# Shaping a minibinder against Fur-regulated basic protein A

A lone tryptophan sits on a strand of Fur-regulated basic protein A, from Bacillaceae, in a patch of greasy and acidic side chains. That patch was the site for an 80-residue helical minibinder.

The target, possibly one domain of the full protein: MLIMDRHRQVEEKISQLMNGYTAYAETDELIRLMKRDVARRQLNVFFDRTDTGCWFIPVDPGESKH

The starting binder: NEKNEEFMKIYNEQKARAEILAEKFKDTPEYKELKRALFALYLMAKATKNREATPEEEARIKRLKEEIEELLEKLEKAAQ

This is the structural model for those sequences.
């Protein structure tokens, strides 16, 4: 049940990133799942860590290496 | 859009100030944080370039500009 809820949240946020929107994750567990899916899909995403969570910001392929 | 152009102007001004500080501070943790924050601001500006930023994105952009300004003022004072 809880795993299904986080999976749905991650799926929605990954879809946002693929459409050029940013995404924000508020817990360490969600951040880790997001980073895993970003890596698996080979998305270019910058991680902007804050006190309360982490912003995921899409990077155009020619902009920078991260 | 008009808001994105204004933000890019502020970004470019802050970036130019940071470049002046590089010779003295490039290896300091404060300067590395400044460069990271500038890059985050640049990417947020690009991500919202052709659309309306969400309220959460606008808040993050505002926070990044404030953090960058604080770092610039700190390093500029230290350079005196």
């Amino acid at each position: 049940m809880l795993i299904m809820d986080r999976h749905r949240q991650v799926e929605e946020k990954i879809s946002q990133l693929m459409n050029g929107y940013t995404a924000y994750a508020e817990t360490d567990e969600l951040i880790r799942l997001m980073k895993r899916d970003v890596a698996r899909r080979q998305l270019n995403v910058f991680f902007d860590r804050t006190d309360t969570g982490c912003w995921f910001i899409p990077v155009d392929p020619g902009e920078s290496k991260h | 859009n008009e808001k994105n152009e204004e933000f890019m102007k502020i970004y470019n001004e802050q970036k130019a100030r940071a470049e002046i500080l590089a010779e003295k501070f490039k290896d300091t943790p404060e300067y590395k944080e400044l460069k990271r924050a500038l890059f985050a601001l640049y990417l947020m500006a690009k991500a919202t370039k052709n659309r309306e930023a969400t309220p959460e994105e606008e808040a993050r952009i505002k926070r990044l500009k404030e953090e960058i300004e604080e770092l610039l003022e700190k390093l500029e004072k230290a350079a005196q």

All structures and binding effects here were computed, and none was tested at the bench. Each trial mutated the parent, meaning the best binder up to that point.

## 1. R60Q

The binder's R60, on helix 3, formed a salt bridge with the target's D48 and rested against T50 and W55, the tryptophan. With R60Q, affinity was predicted to decrease. Glutamine hydrogen-bonded to D48 and W55 but no longer reached T50. Neutral hydrogen bonds were probably a poor trade for a charge pair.

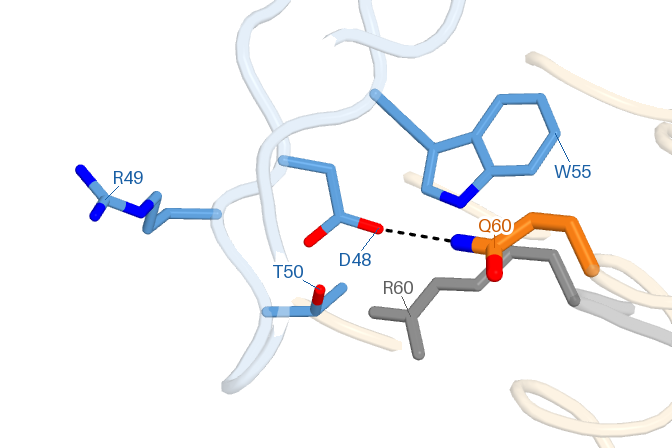
R60Q beside target D48, R49, T50 and W55, with the old side chain gray, the new one orange and target residues blue. Throughout, dashed lines are the polar contacts of just the one model drawn; the discussion ignores those that don't recur across predictions.

## 2. A40D+Y42V+E56T

On helix 2, the binder's A40 touched target D48 and its Y42 hydrogen-bonded to target E63. On helix 3, E56 leaned on target W55. These mutations severely compromised predicted affinity, leaving no reliable pose. An aspartate beside D48 could have been repelled, though the losses of Y42 and E56 were also suspects.

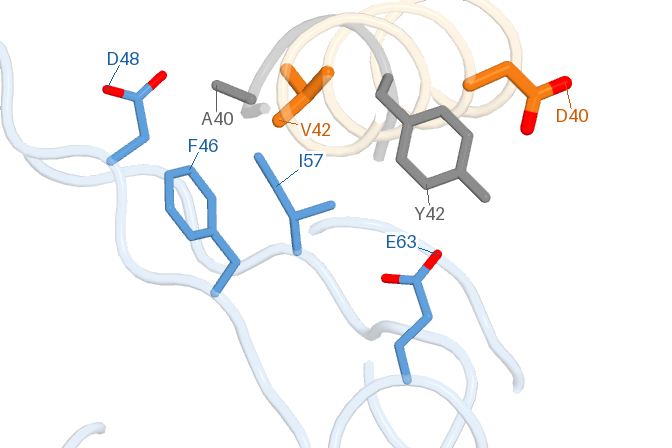
Y42V and A40D, with target F46, D48, I57 and E63.

## 3. R51M

R51, in a binder loop, lay against the target's Y21. With R51M, modeled binding came out stronger, and this became the parent. Methionine kept the Y21 contact, while binder M44 picked up target W55 and binder E57 stopped packing against target T22. An uncharged, flexible chain may have suited the tyrosine ring better.

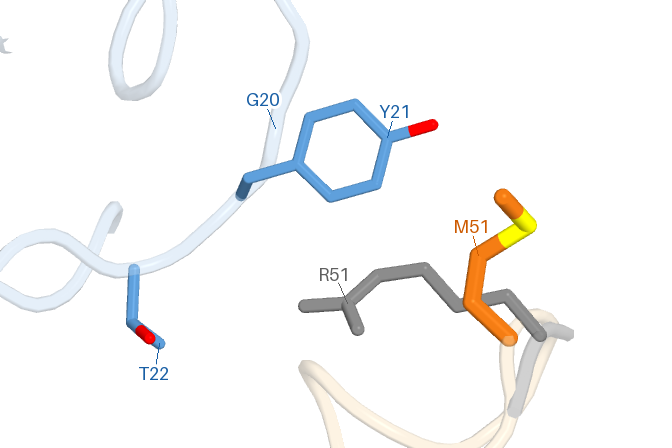
R51M near target G20, Y21 and T22.

## 4. L43F+R60Y

The binder's L43, on helix 2, filled a greasy spot formed by target F46, I57 and V59, while R60 paired with D48. Relative to the parent, predicted binding deteriorated. Phenylalanine touched the same residues as leucine. Tyrosine hydrogen-bonded to D48 and met W55 but gave up the salt bridge and T50, making it the likelier cause.

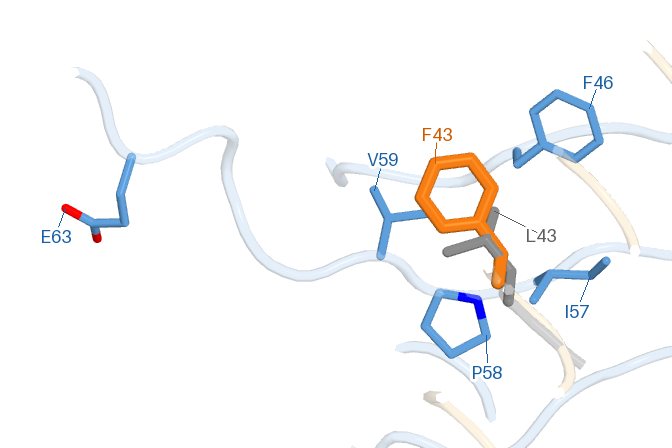
L43F among target F46, I57, P58, V59 and E63.

## 5. F39W+A40R+L64K

The binder's F39, on helix 2, lay against target F46 and the tail residues S64, K65 and H66. Its neighbor A40 also met F46, and L64 on helix 3 grazed D48. With all three changed, affinity was expected to fall sharply. No dependable complex emerged. Two enlarged side chains may have crowded F46, or the lysine may have unsettled the binder's own packing.

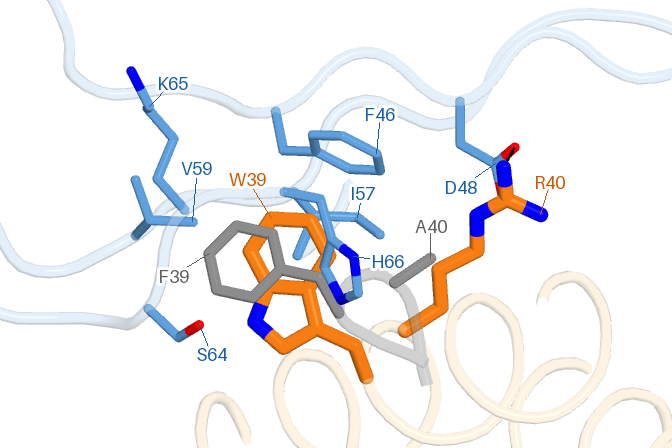
F39W and A40R, with target F46, D48, I57, V59, S64, K65 and H66.

## 6. L43A+A47V

The binder's L43 touched target F46, I57 and V59, while A47, a helical turn along, only brushed T22. This pair boosted predicted affinity and was carried forward. A43 retained just I57, V47 settled onto T22, and binder F39 gained V59 and E63. Shifting bulk along the helix perhaps let it seat better, though neither mutation was tried alone.

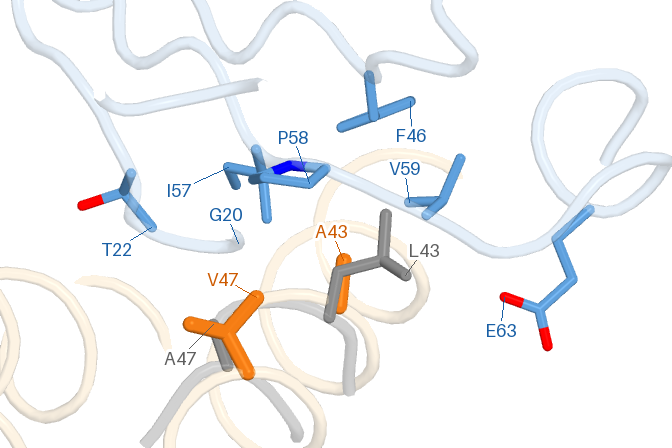
L43A and A47V facing target G20, T22, F46, I57, P58, V59 and E63.

## 7. R36F+E57Q

R36, on binder helix 2, made another salt bridge to target D48. E57, on helix 3, hydrogen-bonded to target T22 and touched W55. With R36F+E57Q, computed binding came out far weaker, with no convincing pose. Two polar contacts were altered at once, so the cause stayed unclear.

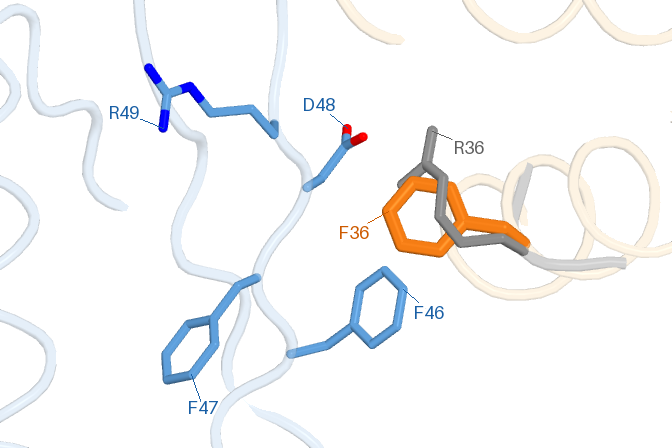
R36F laid onto the earlier design's pose, with target F46, F47, D48 and R49.

## 8. M44I+K46R

On helix 2, the binder's M44 spanned target W55 and I57, and its K46 formed salt bridges with D60 and E63. Against the parent, predicted binding declined. Arginine kept both bridges and added packing against V59 and D60, whereas isoleucine lost W55. The shorter reach of isoleucine seemed the more plausible explanation.

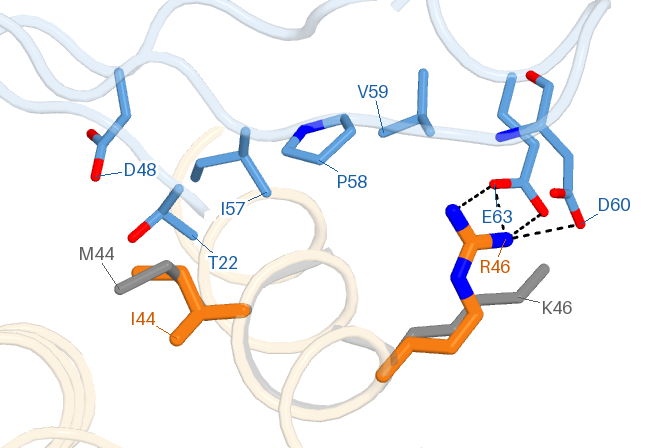
K46R and M44I, with target T22, D48, I57, P58, V59, D60 and E63.

## 9. R60V

The binder's R60 still linked target D48, T50 and W55. With valine in its place, affinity was predicted to drop steeply, and the binder found no settled position. Valine is short and cannot hydrogen-bond through its side chain, which may explain why it could not stand in for arginine even as glutamine partly had.

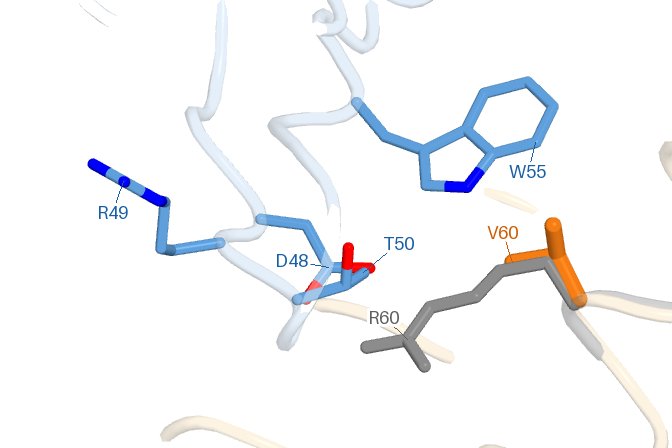
R60V laid onto the earlier design's pose, with target D48, R49, T50 and W55.

## 10. K46F+R60F

The binder's K46 paired with target D60 and E63, and its R60 with D48. The double mutation badly compromised modeled affinity and yielded no trustworthy pose. Phenylalanine offers a carboxylate neither charge nor a conventional hydrogen bond, so both acidic spots probably lost a suitable partner.

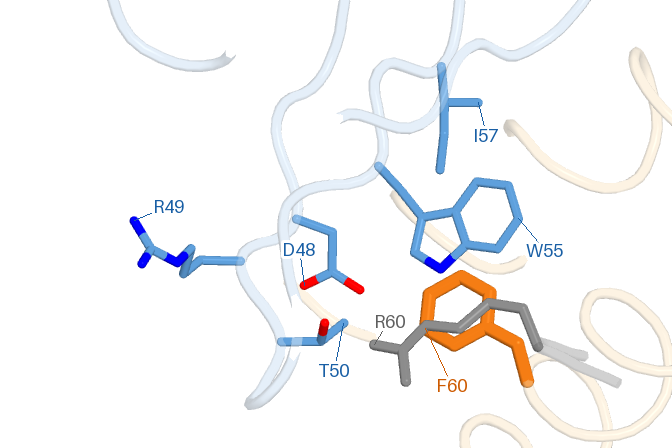
R60F near target D48, R49, T50, W55 and I57.

## 11. F39L

The binder's F39 now rested on target F46, V59 and E63. With F39L, predicted binding came out weaker. Leucine held only F46. It was just as greasy in character, but apparently lacked the ring's breadth to span the patch.

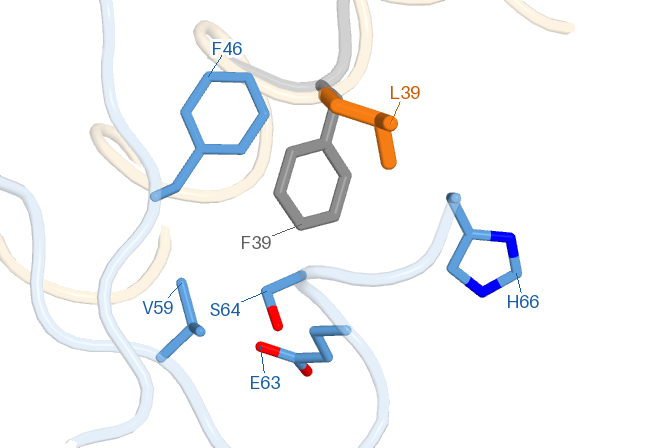
F39L beside target F46, V59, E63, S64 and H66.

## 12. F39T+A40I

Next to the binder's F39, with its hold on target F46, V59 and E63, A40 fitted against F46 and D48. Relative to the parent, computed binding deteriorated greatly. T39 kept only F46 and I40 only D48. Binder R36 lost its salt bridge, M44 left W55, and A43 traded I57 for F46. Together, the two branched residues seemed to have shifted the helix.

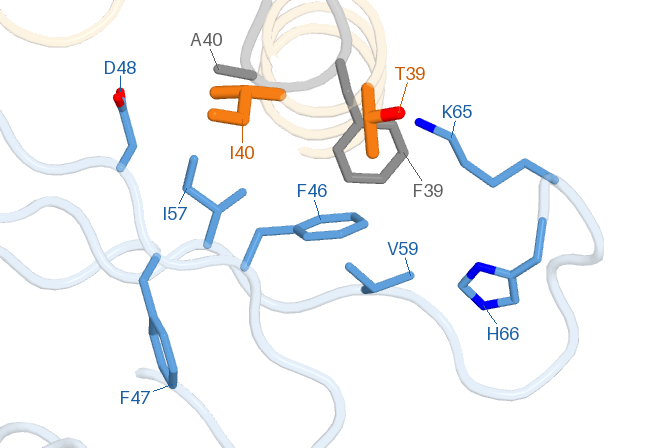
F39T and A40I, with target F46, F47, D48, I57, V59, K65 and H66.

## 13. F39N+M51I

This trial replaced the binder's F39, lying on target F46, V59 and E63, and its M51, lying on G20 and Y21. Affinity was expected to decrease substantially. N39 retained only F46, I51 only Y21, and binder Y42 lost its hydrogen bond to E63. Thinner packing at two separate spots probably added up.

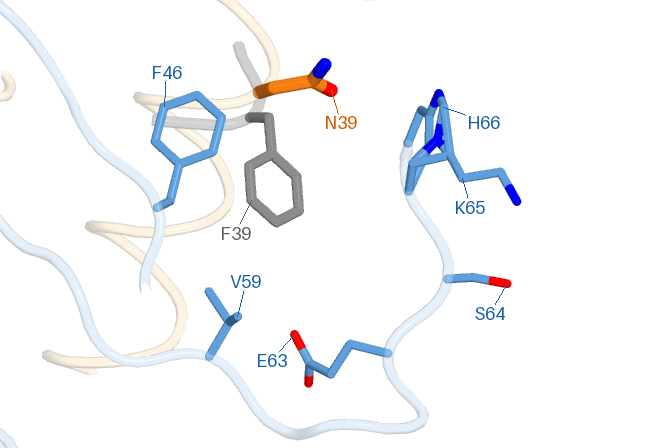
F39N near target F46, V59, E63, S64, K65 and H66.

## 14. F39Y+V47L

The binder's F39 covered target F46, V59 and E63, and its V47 sat on T22. These mutations heavily compromised predicted affinity. Tyrosine preserved the ring's contacts and added a hydrogen bond to the E63 backbone, while leucine merely skimmed G20, T22, I57 and P58. The lost fit against T22 may have mattered, but the contacts did not explain so large a drop.

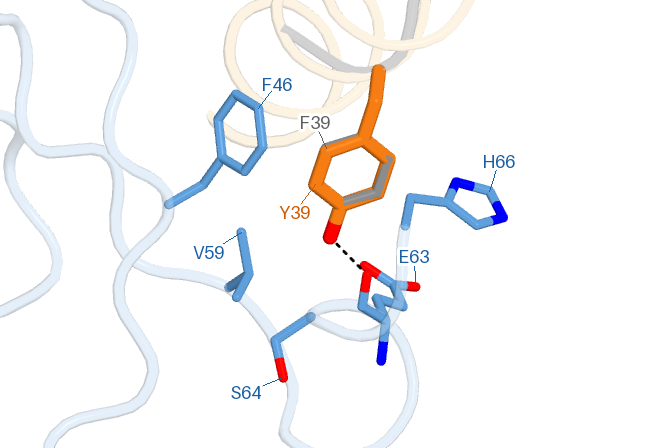
F39Y beside target F46, V59, E63, S64 and H66.

## 15. A37K+A45L+N50K

None of these residues on binder helix 2 had a steady contact with the target. With the three mutations, modeled binding came out stronger, giving a new parent. K50 just grazed target D60, and K37 and L45 stayed clear. Binder R36 even lost its bridge to D48, and F39 lost E63. The contacts did not account for the gain; extra positive charge near an acidic site, or a steadier helix, might have.

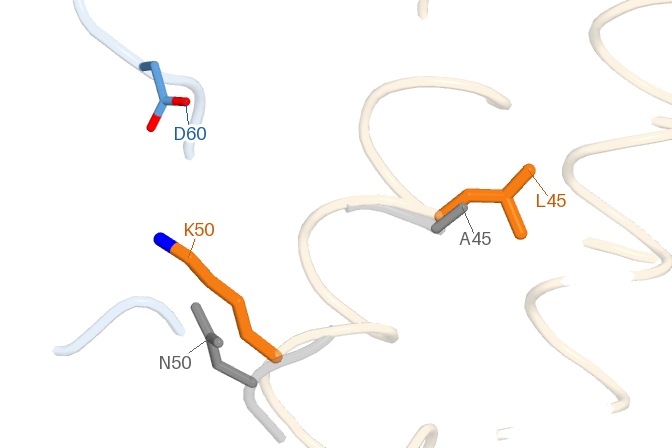
N50K and A45L, with target D60.

## 16. V47S+E56Y

The binder's V47 packed against target T22, and its E56 against W55. Compared with the parent, predicted binding worsened. Tyrosine stayed on W55, but serine made only glancing contacts, and binder M51 slipped off target G20. As with leucine, replacing valine loosened the T22 contact, a possible cause here.

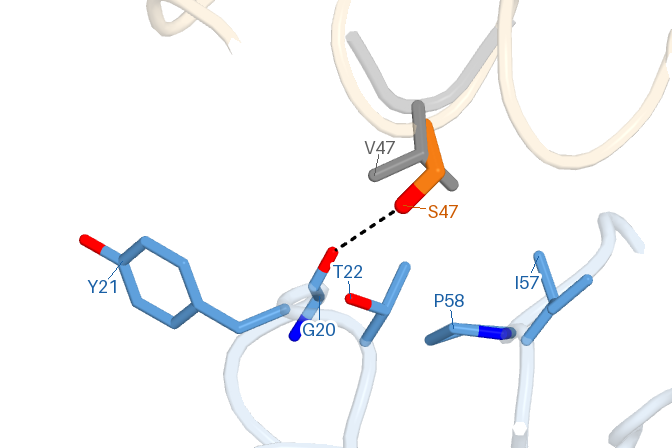
V47S near target G20, Y21, T22, I57 and P58.

## 17. R36Y+E56Q

By now the binder's R36 only brushed target F46, while E56 still touched W55. With R36Y+E56Q, affinity was predicted to stay put, and the parent was retained. Y36 packed against target F46, F47 and H66 and hydrogen-bonded to the F47 backbone. Q56 kept W55, and binder F39 regained E63. More contacts brought no clear benefit.

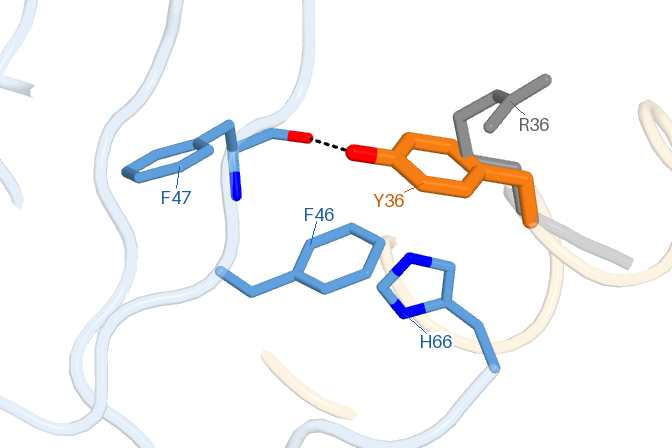
R36Y beside target F46, F47 and H66.

## 18. K35L+A43F+E56P

The binder's K35, on helix 2, grazed target H66, while A43 touched I57 and E56 touched W55. These mutations spared predicted affinity without improving it, so the parent stood. L35 made no steady contact, P56 stayed on W55, and F43 met target F46 and V59. Binder V47 gained P58, but F39 lost V59 and Y42 lost its bond to E63. Gains and losses may have canceled.

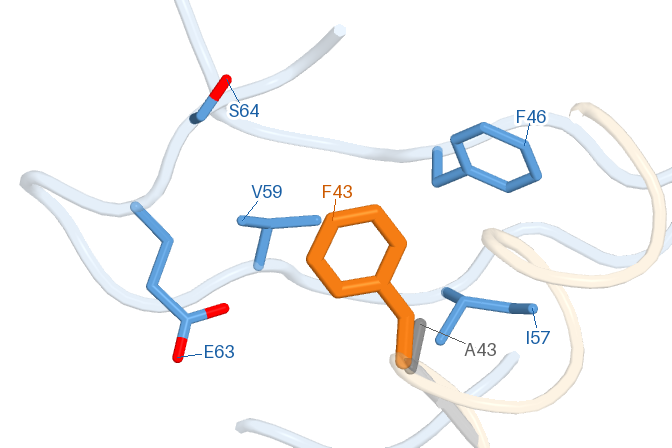
A43F among target F46, I57, V59, E63 and S64.

## 19. F39L+R60Q

The binder's F39 lay on target F46 and V59, and its R60 engaged D48, T50 and W55. With both replaced, computed binding came out far weaker. Leucine swapped V59 for H66. Glutamine gave up T50 and reduced the D48 salt bridge to a hydrogen bond. Each mutation had been unfavorable alone in an earlier parent, and their costs appeared to accumulate.

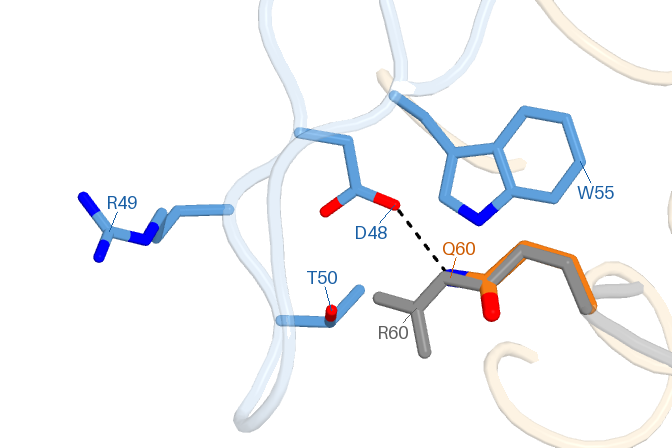
R60Q with target D48, R49, T50 and W55.

## What this target wants

The best design came from trial 15 and carried A37K+L43A+A45L+A47V+N50K+R51M. It was predicted to bind far better than the starting design, with a confidently modeled interface.

Its sequence: NEKNEEFMKIYNEQKARAEILAEKFKDTPEYKELKRKLFALYAMLKVTKKMEATPEEEARIKRLKEEIEELLEKLEKAAQ

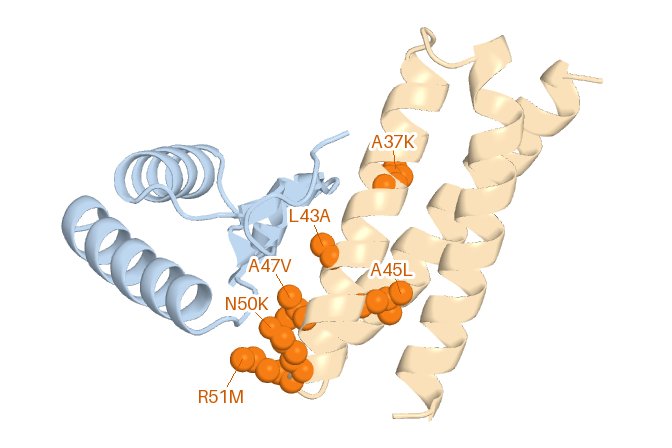
The final complex, target pale blue and binder pale orange, with side chains that differ from the start as orange spheres.

The predictions favored two anchors in the binder, both supported by single mutations: arginine at 60, pairing with target D48 while lying on T50 and W55, and phenylalanine at 39, covering target F46 and V59. Methionine at 51, against target G20 and Y21, was the only isolated improvement.

Evidence from combined mutations was less direct. It favored a small residue at binder position 40, a long greasy one at 44 to reach target W55 and I57, and alanine at 43 paired with valine at 47 on target T22. The best design also kept a positive charge at 46 for target D60 and E63, and hydrogen bonds from Y42 to target E63 and from E57 to target T22. Binder positions 43 and 56 looked tolerant, as did 36 once its salt bridge had gone.

The predictions argued against neutralizing the binder's R60 or shrinking its F39 and, more tentatively, against enlarging A40 or replacing V47. They favored keeping a charged partner opposite each acidic spot and fitting the greasy surface between them closely.